Lecture notes: a three-helix contact surface on an ArsR-type domain

The target was an HTH arsR-type domain-containing protein from Desulfurococcaceae; proteins of this family are typically DNA-binding transcription regulators. The binder was a minibinder of 85 residues. Structures and outcomes here were computed, not measured: each effect was read by comparing how a structure prediction model scored the interface before and after a change. Whether any of these designs really binds is unknown.

Target sequence: MSRREIDDVLLSKARVKILKKLLSKGEMNISQIIDETRLNYNTVVKHLEYLTNAGLVEELRLGRARVFRPNWLNPKVRVLEALLNELSLLEEGV

Starting design: SREDVLKVIRALWSFIRAYGLGEIDPEKVYKEIEKLYKEAEDPKIKAAYKAMLDNGDALASGDEKAIDKRLNEALAALRAVRRAQ

Co-folded model of the target and the binder:
């Protein structure tokens, strides 16, 4: 049943990759997310469903298109964005 | 130090994964952050860890408002550490 444990870095890494791209690009459809993250369709859909259910991402249905964007009304999204920015600044050095 | 700031960032990320995303065991993460808090010597670094640890009973019960408050306070403390660099 459990293929990977909850503390599996690879699972966390994939979900983080998707979130980083959405924070950077704004609105993205599934094809764009696949292209930008190099993750497969099933992985992308699984993590998008999780992020949507967690209230971090929202889905917009535009006809047949499924478009996703960060849920900027959720305080955790702003904290995650700020955290990733702090990491980037630290990696640039002084 | 840069290493200390990276540790705080990693701890806050783990906190988000545990309490915000449900990816890892929050009790395990809380104990790890307690250890980091006890080991840290820089008052600003300690303050960042303390922000994640405050109101532990509400965090353990899954209180979303308490979780959000810890996140914002920890982020503010992290920014204060970075600015002091």
């Amino acid at each position: 049943m459990s293929r990977r444990e909850i503390d599996d870095v690879l699972l966390s890494k994939a979900r983080v990759k998707i979130l980083k791209k959405l924070l950077s690009k704004g609105e993205m459809n599934i094809s764009q997310i696949i292209d930008e993250t190099r993750l497969n369709y099933n992985t992308v859909v699984k993590h998008l469903e999780y992020l949507t259910n967690a209230g971090l991402v929202e889905e917009l249905r535009l006809g047949r298109a499924r478009v996703f964007r960060p849920n900027w009304l959720n305080p955790k999204v702003r904290v995650l964005e700020a955290l990733l920015n702090e990491l980037s600044l630290l990696e640039e050095g002084v | 130090s840069r290493e200390d700031v990276l540790k705080v960032i990693r701890a806050l990320w783990s906190f988000i994964r545990a309490y915000g995303l449900g990816e890892i065991d929050p009790e395990k993460v809380y104990k790890e952050i307690e250890k980091l808090y006890k080991e840290a010597e820089d008052p600003k670094i300690k303050a960042a860890y303390k922000a994640m640890l405050d109101n532990g009973d509400a965090l353990a019960s899954g209180d979303e408002k308490a979780i959000d408050k810890r996140l914002n306070e920890a982020l503010a403390a992290l920014r204060a550490v970075r600015r002091a660099q």

In the starting model the binder met the target mainly through its helices 1 and 4. Along helix 1, binder Val5, Leu6, Ile9, Leu12, Trp13 and Ile16 packed against a largely greasy stretch of target helix, from Leu80 to Leu90. Binder Arg2 also reached Leu90. At the end of that helix and in the loop after it, binder Leu21 packed on target Leu56, Ile24 packed on target Ile6, and Glu23 formed a salt bridge with target Arg15. Helix 4 mixed leucines (71, 75, 78) with charged residues: Glu64 and Asp68 paired with target Lys76, while Arg79 and Arg82 paired with target Glu86. This design was the first baseline, and each mutant below was compared with the baseline of its moment.

1. The first mutant was I24W/R82F. In the baseline, loop residue Ile24 packed on target Ile6. Arg82, on helix 4, packed on target Glu86 and Leu89 and formed a salt bridge with Glu86. Predicted affinity fell sharply, so the baseline was kept. The model placed neither new side chain with confidence. Phenylalanine carries no charge, so the pairing with Glu86 was probably lost, but the two mutations came together and their shares cannot be separated.

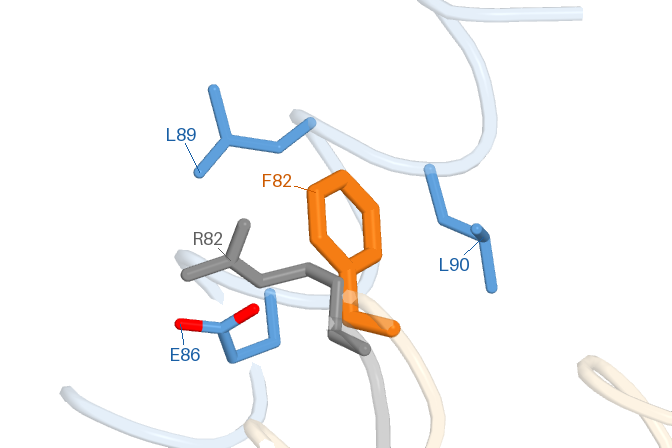
Close-up of R82F, with the old side chain in gray, the new one in orange and target residues Glu86, Leu89 and Leu90 in blue. Each close-up shows one of several predicted models, with close polar atoms joined by dashes; only those that persist from model to model count as bonds in the text.

2. Next came A60E, on helix 3. Ala60 had no steady contact with the target. The mutation was predicted to be harmless, with an effect too small to displace the baseline, which kept Ala60. Glu60 made no steady contact either, which probably explains why adding a charge there mattered so little.

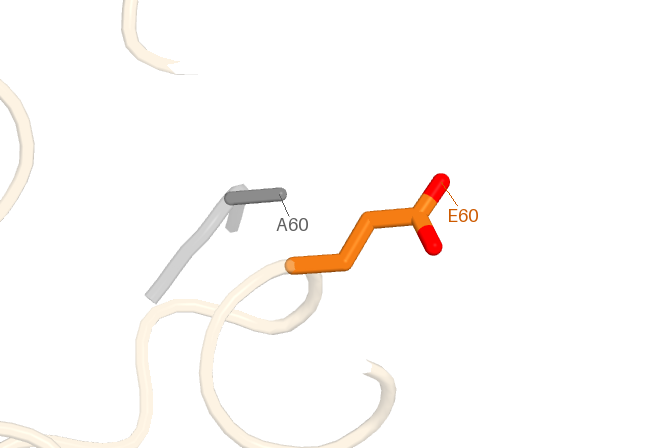
Close-up of A60E, where no target residue is close enough to be drawn.

3. The mutant E23R/K28R altered the loop after helix 1 and the helix that follows. Glu23 held the salt bridge with target Arg15; Lys28 had no steady contact with the target. The pair was computed to be unfavorable, and the baseline stood. Neither arginine settled into a trustworthy position. At position 23 the likely problem was charge, since an arginine there would face the target's own Arg15.

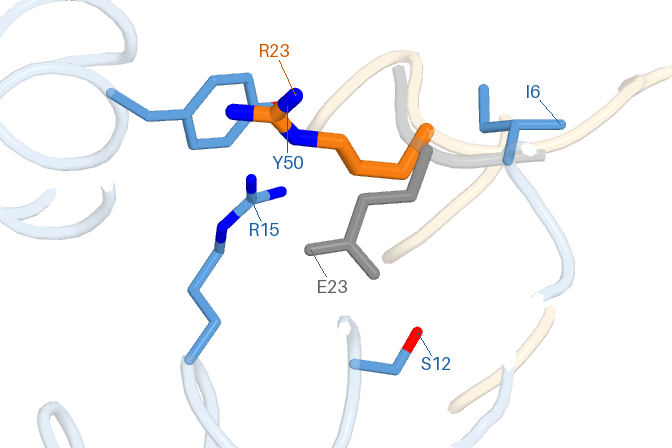
Close-up of E23R, the variant laid onto the earlier design's pose, with target residues Ile6, Ser12, Arg15 and Tyr50 drawn.

4. In R2L/I24V, the first mutation sat near the start of helix 1, where the Arg2 side chain hydrogen-bonded to the backbone of target Leu90 and packed on that residue. The second trimmed Ile24, which packed on target Ile6. The modelled interface deteriorated, and both original residues stayed in the baseline. The contacts of the new side chains could not be read reliably. Leucine cannot form a side-chain hydrogen bond, so that link to Leu90 was probably lost, though the part played by I24V remains open.

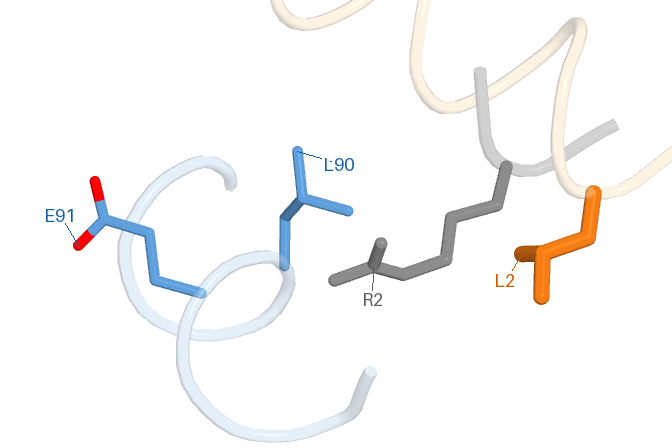
Close-up of R2L, with target residues Leu90 and Glu91 drawn.

5. E23A/L78E paired the loop glutamate, bridged to target Arg15, with a helix 4 leucine that packed on target Glu86. The result was a large predicted loss, and neither mutation was carried forward. No dependable contacts emerged for Ala23 or Glu78. Alanine cannot replace the lost charge, and a glutamate at 78 would bring a second negative charge near Glu86; either or both may have contributed.

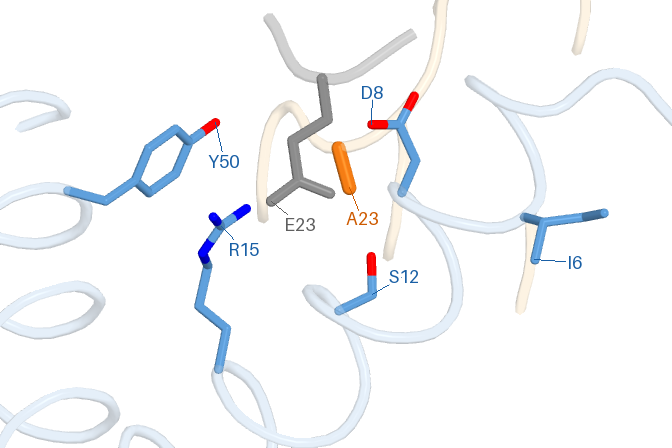
Close-up of E23A, with target residues Ile6, Asp8, Ser12, Arg15 and Tyr50 drawn.

6. D68Q was a single mutation on helix 4. Asp68 packed on target Pro75 and formed a salt bridge with target Lys76. Predicted affinity was essentially unchanged, so aspartate remained in the baseline. Gln68 still packed on Pro75 but, being neutral, no longer bridged to Lys76. In this pose, that salt bridge seems to have counted for little.

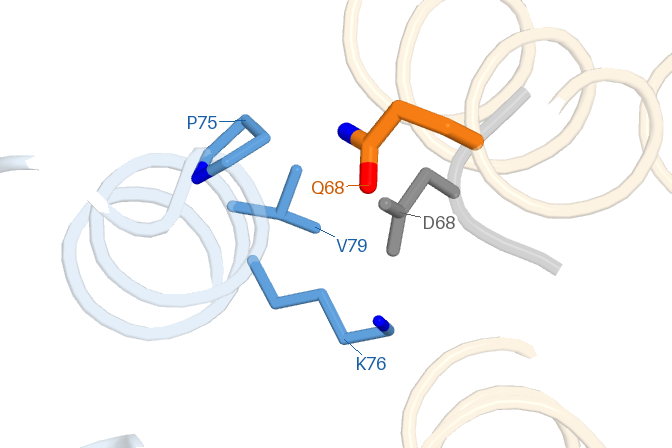
Close-up of D68Q, with target residues Pro75, Lys76 and Val79 drawn.

7. The mutant R2E/E23H changed both ends of the helix 1 contact region. Arg2 hydrogen-bonded to the backbone of target Leu90 and packed there, and Glu23 bridged to target Arg15. Together the mutations were predicted to be very harmful, and the baseline did not move. Their new contacts could not be assigned with confidence. Histidine is not an acid, so it could not stand in for glutamate opposite Arg15, but the harm from R2E cannot be told apart from it.

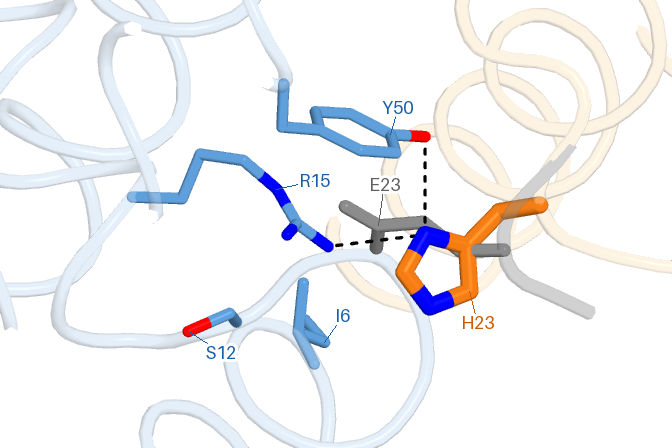
Close-up of E23H, with target residues Ile6, Ser12, Arg15 and Tyr50 drawn.

8. E23K tested position 23 alone, again replacing the glutamate that bridged to target Arg15. The mutation was computed to be unfavorable, and Glu23 was retained. The model gave no reliable placement for Lys23. With nothing else altered, the loss belongs to this position, and the probable cause is the reversed charge: lysine and Arg15 are both positive.

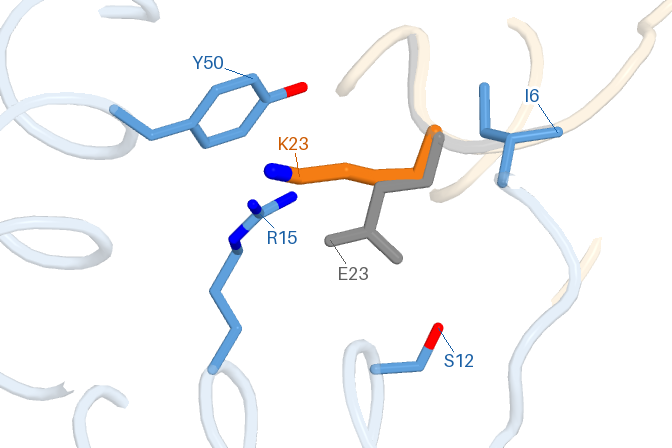
Close-up of E23K, the variant laid onto the earlier design's pose, with target residues Ile6, Ser12, Arg15 and Tyr50 drawn.

9. E23Q/R79V removed a charge from each of two salt bridges, Glu23 with target Arg15 and helix 4 Arg79 with target Glu86. Predicted affinity fell, and the baseline kept both charged residues. Contacts for Gln23 and Val79 were too uncertain to describe. Neither new side chain is charged, so both salt bridges were probably lost; which loss cost more is unknown.

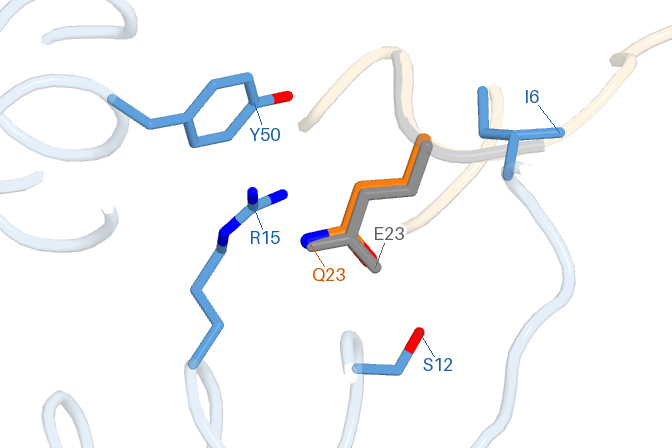
Close-up of E23Q, the variant laid onto the earlier design's pose, with target residues Ile6, Ser12, Arg15 and Tyr50 drawn.

10. V5M lay on helix 1, where Val5 packed on target Leu90. The modelled interface neither improved nor deteriorated to any meaningful degree, and valine stayed. Met5 kept the contact with Leu90, and binder Ile16 additionally packed on target Lys76. Since both side chains are hydrophobic, one probably served about as well as the other beside a leucine.

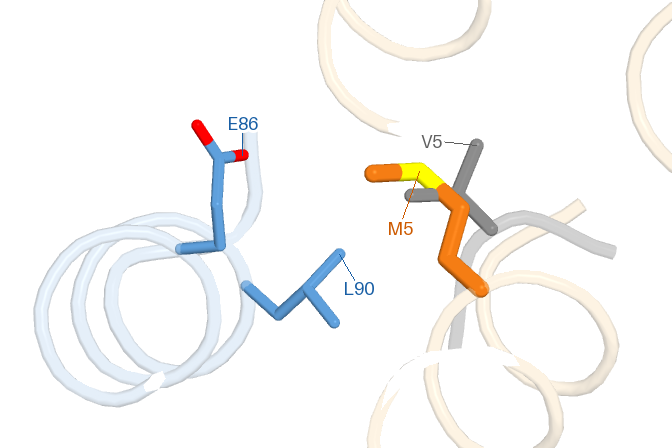
Close-up of V5M, with target residues Glu86 and Leu90 drawn.

11. E23P returned to the loop residue bridged to target Arg15, once more as a lone mutation. It was predicted to be harmful, and the baseline again kept glutamate. Pro23 had no contacts that could be trusted. Proline is uncharged, so the likely lesson is that losing the negative charge is costly here even when no positive one replaces it.

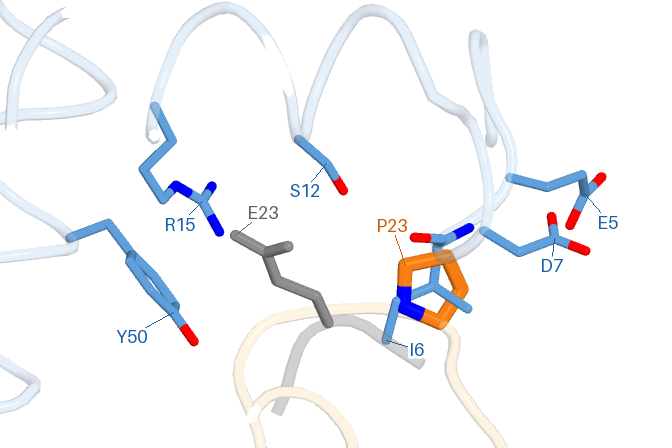
Close-up of E23P, the variant laid onto the earlier design's pose, with target residues Glu5, Ile6, Asp7, Ser12, Arg15 and Tyr50 drawn.

12. The mutant I24E/A74L joined a loop mutation to one on helix 4. Ile24 packed on target Ile6, while Ala74 had no steady contact with the target. Predicted affinity rose by a large margin, and this mutant became the new baseline, carrying Glu24 and Leu74. The binder shifted in its modelled pose. Leu74 now packed on target Leu83, whereas Glu24 had no steady contact. Val5 and Leu6 moved onto target Val94, Ile9 reached Leu90, and Arg2 let go of Leu90. The added hydrophobic contact at 74 is a plausible contributor, but the contacts do not show what Glu24 did, and the two were never separated.

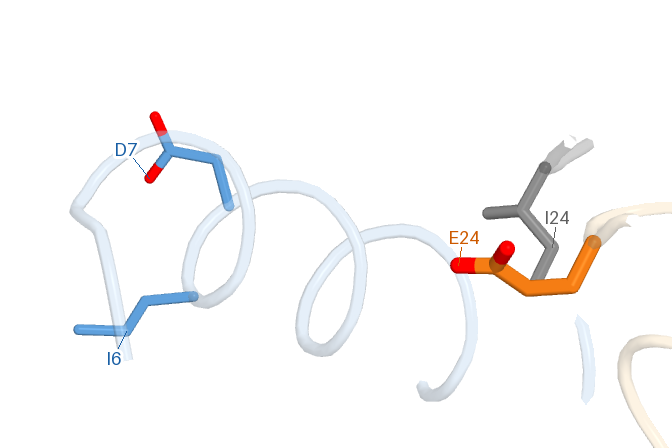
Close-up of I24E, with target residues Ile6 and Asp7 drawn.

13. L59I affected helix 3, where Leu59 packed on target Val79 in the new baseline. The swap was computed to be neutral, and leucine was kept. Ile59 packed on Val79 just as its predecessor had. The two side chains are similar in size and equally greasy, which probably accounts for the result.

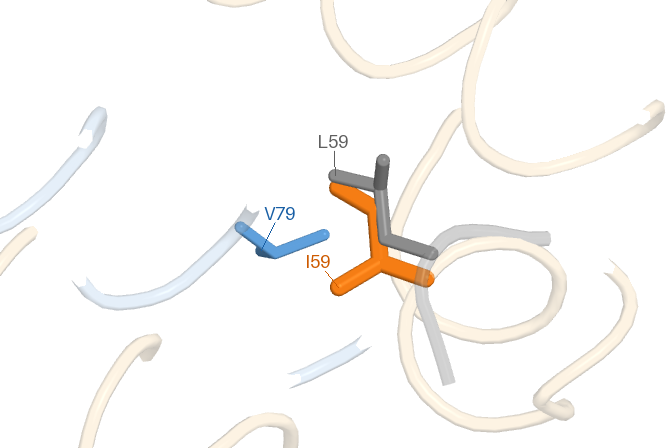
Close-up of L59I, with target residue Val79 drawn.

14. In I9A/E64L, Ile9 on helix 1 packed on target Leu87, Leu90, Glu91 and Val94, while Glu64 on helix 4 only grazed target Pro75 and Arg78. The modelled interface deteriorated badly, so Ile9 and Glu64 stayed in the baseline. The binder took up a different pose, in which Ala9 packed on target Leu83 and Leu64 had no steady contact. Alanine's smaller side chain offers less hydrophobic surface, a likely part of the loss, though E64L may have added to it.

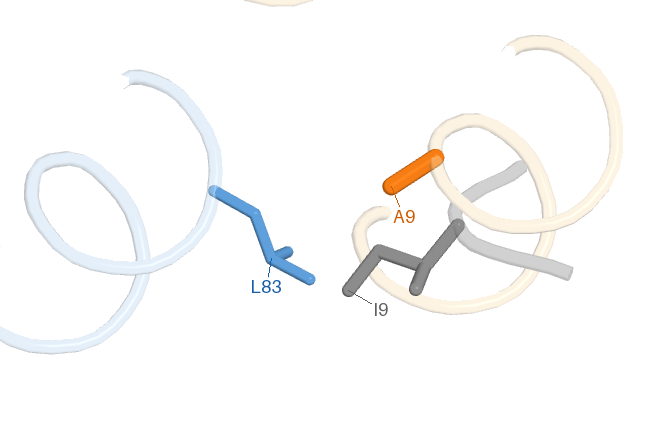
Close-up of I9A, the old binder laid onto the new pose, with target residue Leu83 drawn.

15. D57K was a single mutation on helix 3, at a residue without steady contact with the target. It was computed to be favorable, a plain gain, and Lys57 entered the baseline beside Glu24 and Leu74. Lys57 itself touched nothing steadily. Elsewhere, binder Glu64 now formed a salt bridge with target Arg78. How a mutation away from the interface brought this about is not explained by the contacts.

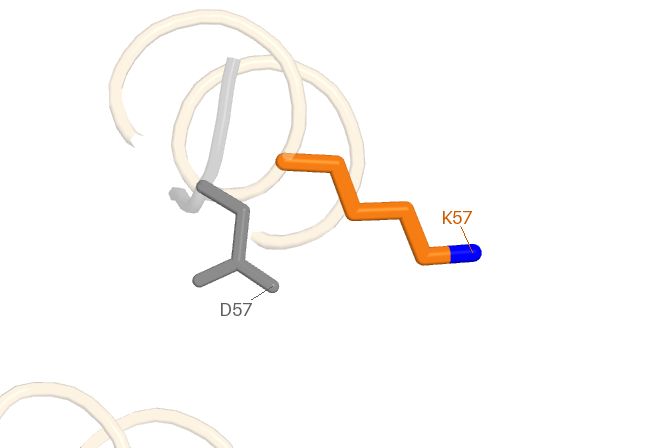
Close-up of D57K, where no target residue is close enough to be drawn.

16. L12M/W13E replaced two neighbors on helix 1. Leu12 packed on target Leu83 and Leu87, and Trp13 packed on target Ser12, Lys13, Val16 and Leu87. Predicted affinity held about level, and the baseline kept leucine and tryptophan. Met12 packed on target Glu86, Leu87 and Leu90. Glu13 kept only Leu87 and sat close to the like-charged Glu91. Binder Arg17 lost its hydrogen bond to target Ser12, Glu23 its packing on Tyr50, and Leu78 its packing on Leu90. The contacts do not explain why so many losses cost so little; Met12's new packing may have offset some of them.

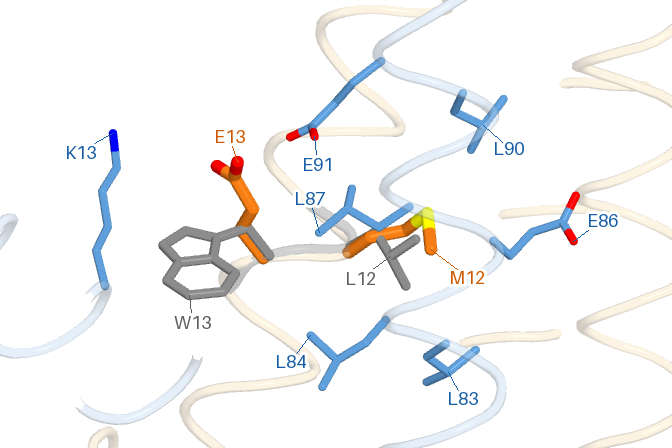
Close-up of W13E and L12M, with target residues Lys13, Leu83, Leu84, Glu86, Leu87, Leu90 and Glu91 drawn.

The best design overall was therefore the fifteenth mutant, which carried I24E, A74L and D57K and was predicted to bind far more strongly than the starting design.

Final design: SREDVLKVIRALWSFIRAYGLGEEDPEKVYKEIEKLYKEAEDPKIKAAYKAMLDNGKALASGDEKAIDKRLNELLAALRAVRRAQ

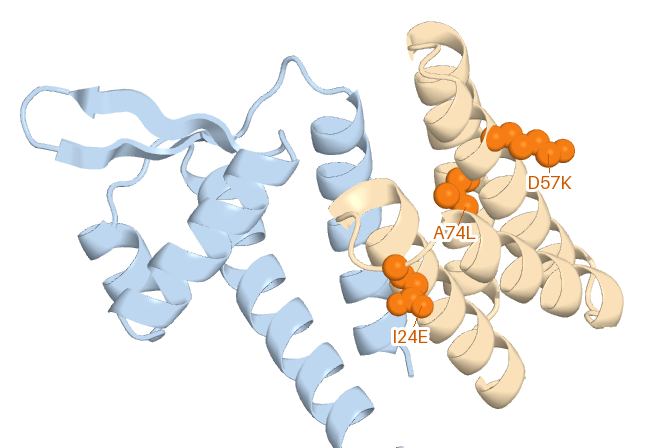
The whole final complex, with the target in pale blue, the binder in pale orange and the side chains that differ from the start as orange spheres.

What does this target want from a binder? First, the predictions favor a hydrophobic face against the target helix from Leu80 to Leu90. In the final model, binder Ile9, Leu12, Ile16, Leu71, Leu74, Leu75 and Leu78 do most of this work. The exact greasy side chain seems flexible at some positions, as V5M and L59I suggested. Shrinking Ile9 or putting a negative charge at 78 is best avoided, although each was seen only alongside another mutation.

Second, position 23 favors glutamate. In the final model it forms a salt bridge with target Arg15, hydrogen-bonds to Ser12 and packs on Ser12 and Tyr50. Every replacement tried there came with a predicted loss, and lysine and proline did so alone.

Third, the charges on helix 4 should oppose those of the target. Acids at 64 and 68 suit target Arg78, and arginines at 79 and 82 suit Glu86. The support is uneven: D68Q was harmless in the earlier pose, and the arginines were replaced only in pairs with other mutations.

Finally, a contact in one pose is not a rule for all. Arg2 lost its hold on Leu90 in the mutant with the largest predicted gain, and D57K helped without touching the target. The predictions favor keeping the greasy core and Glu23, then testing the edges one mutation at a time.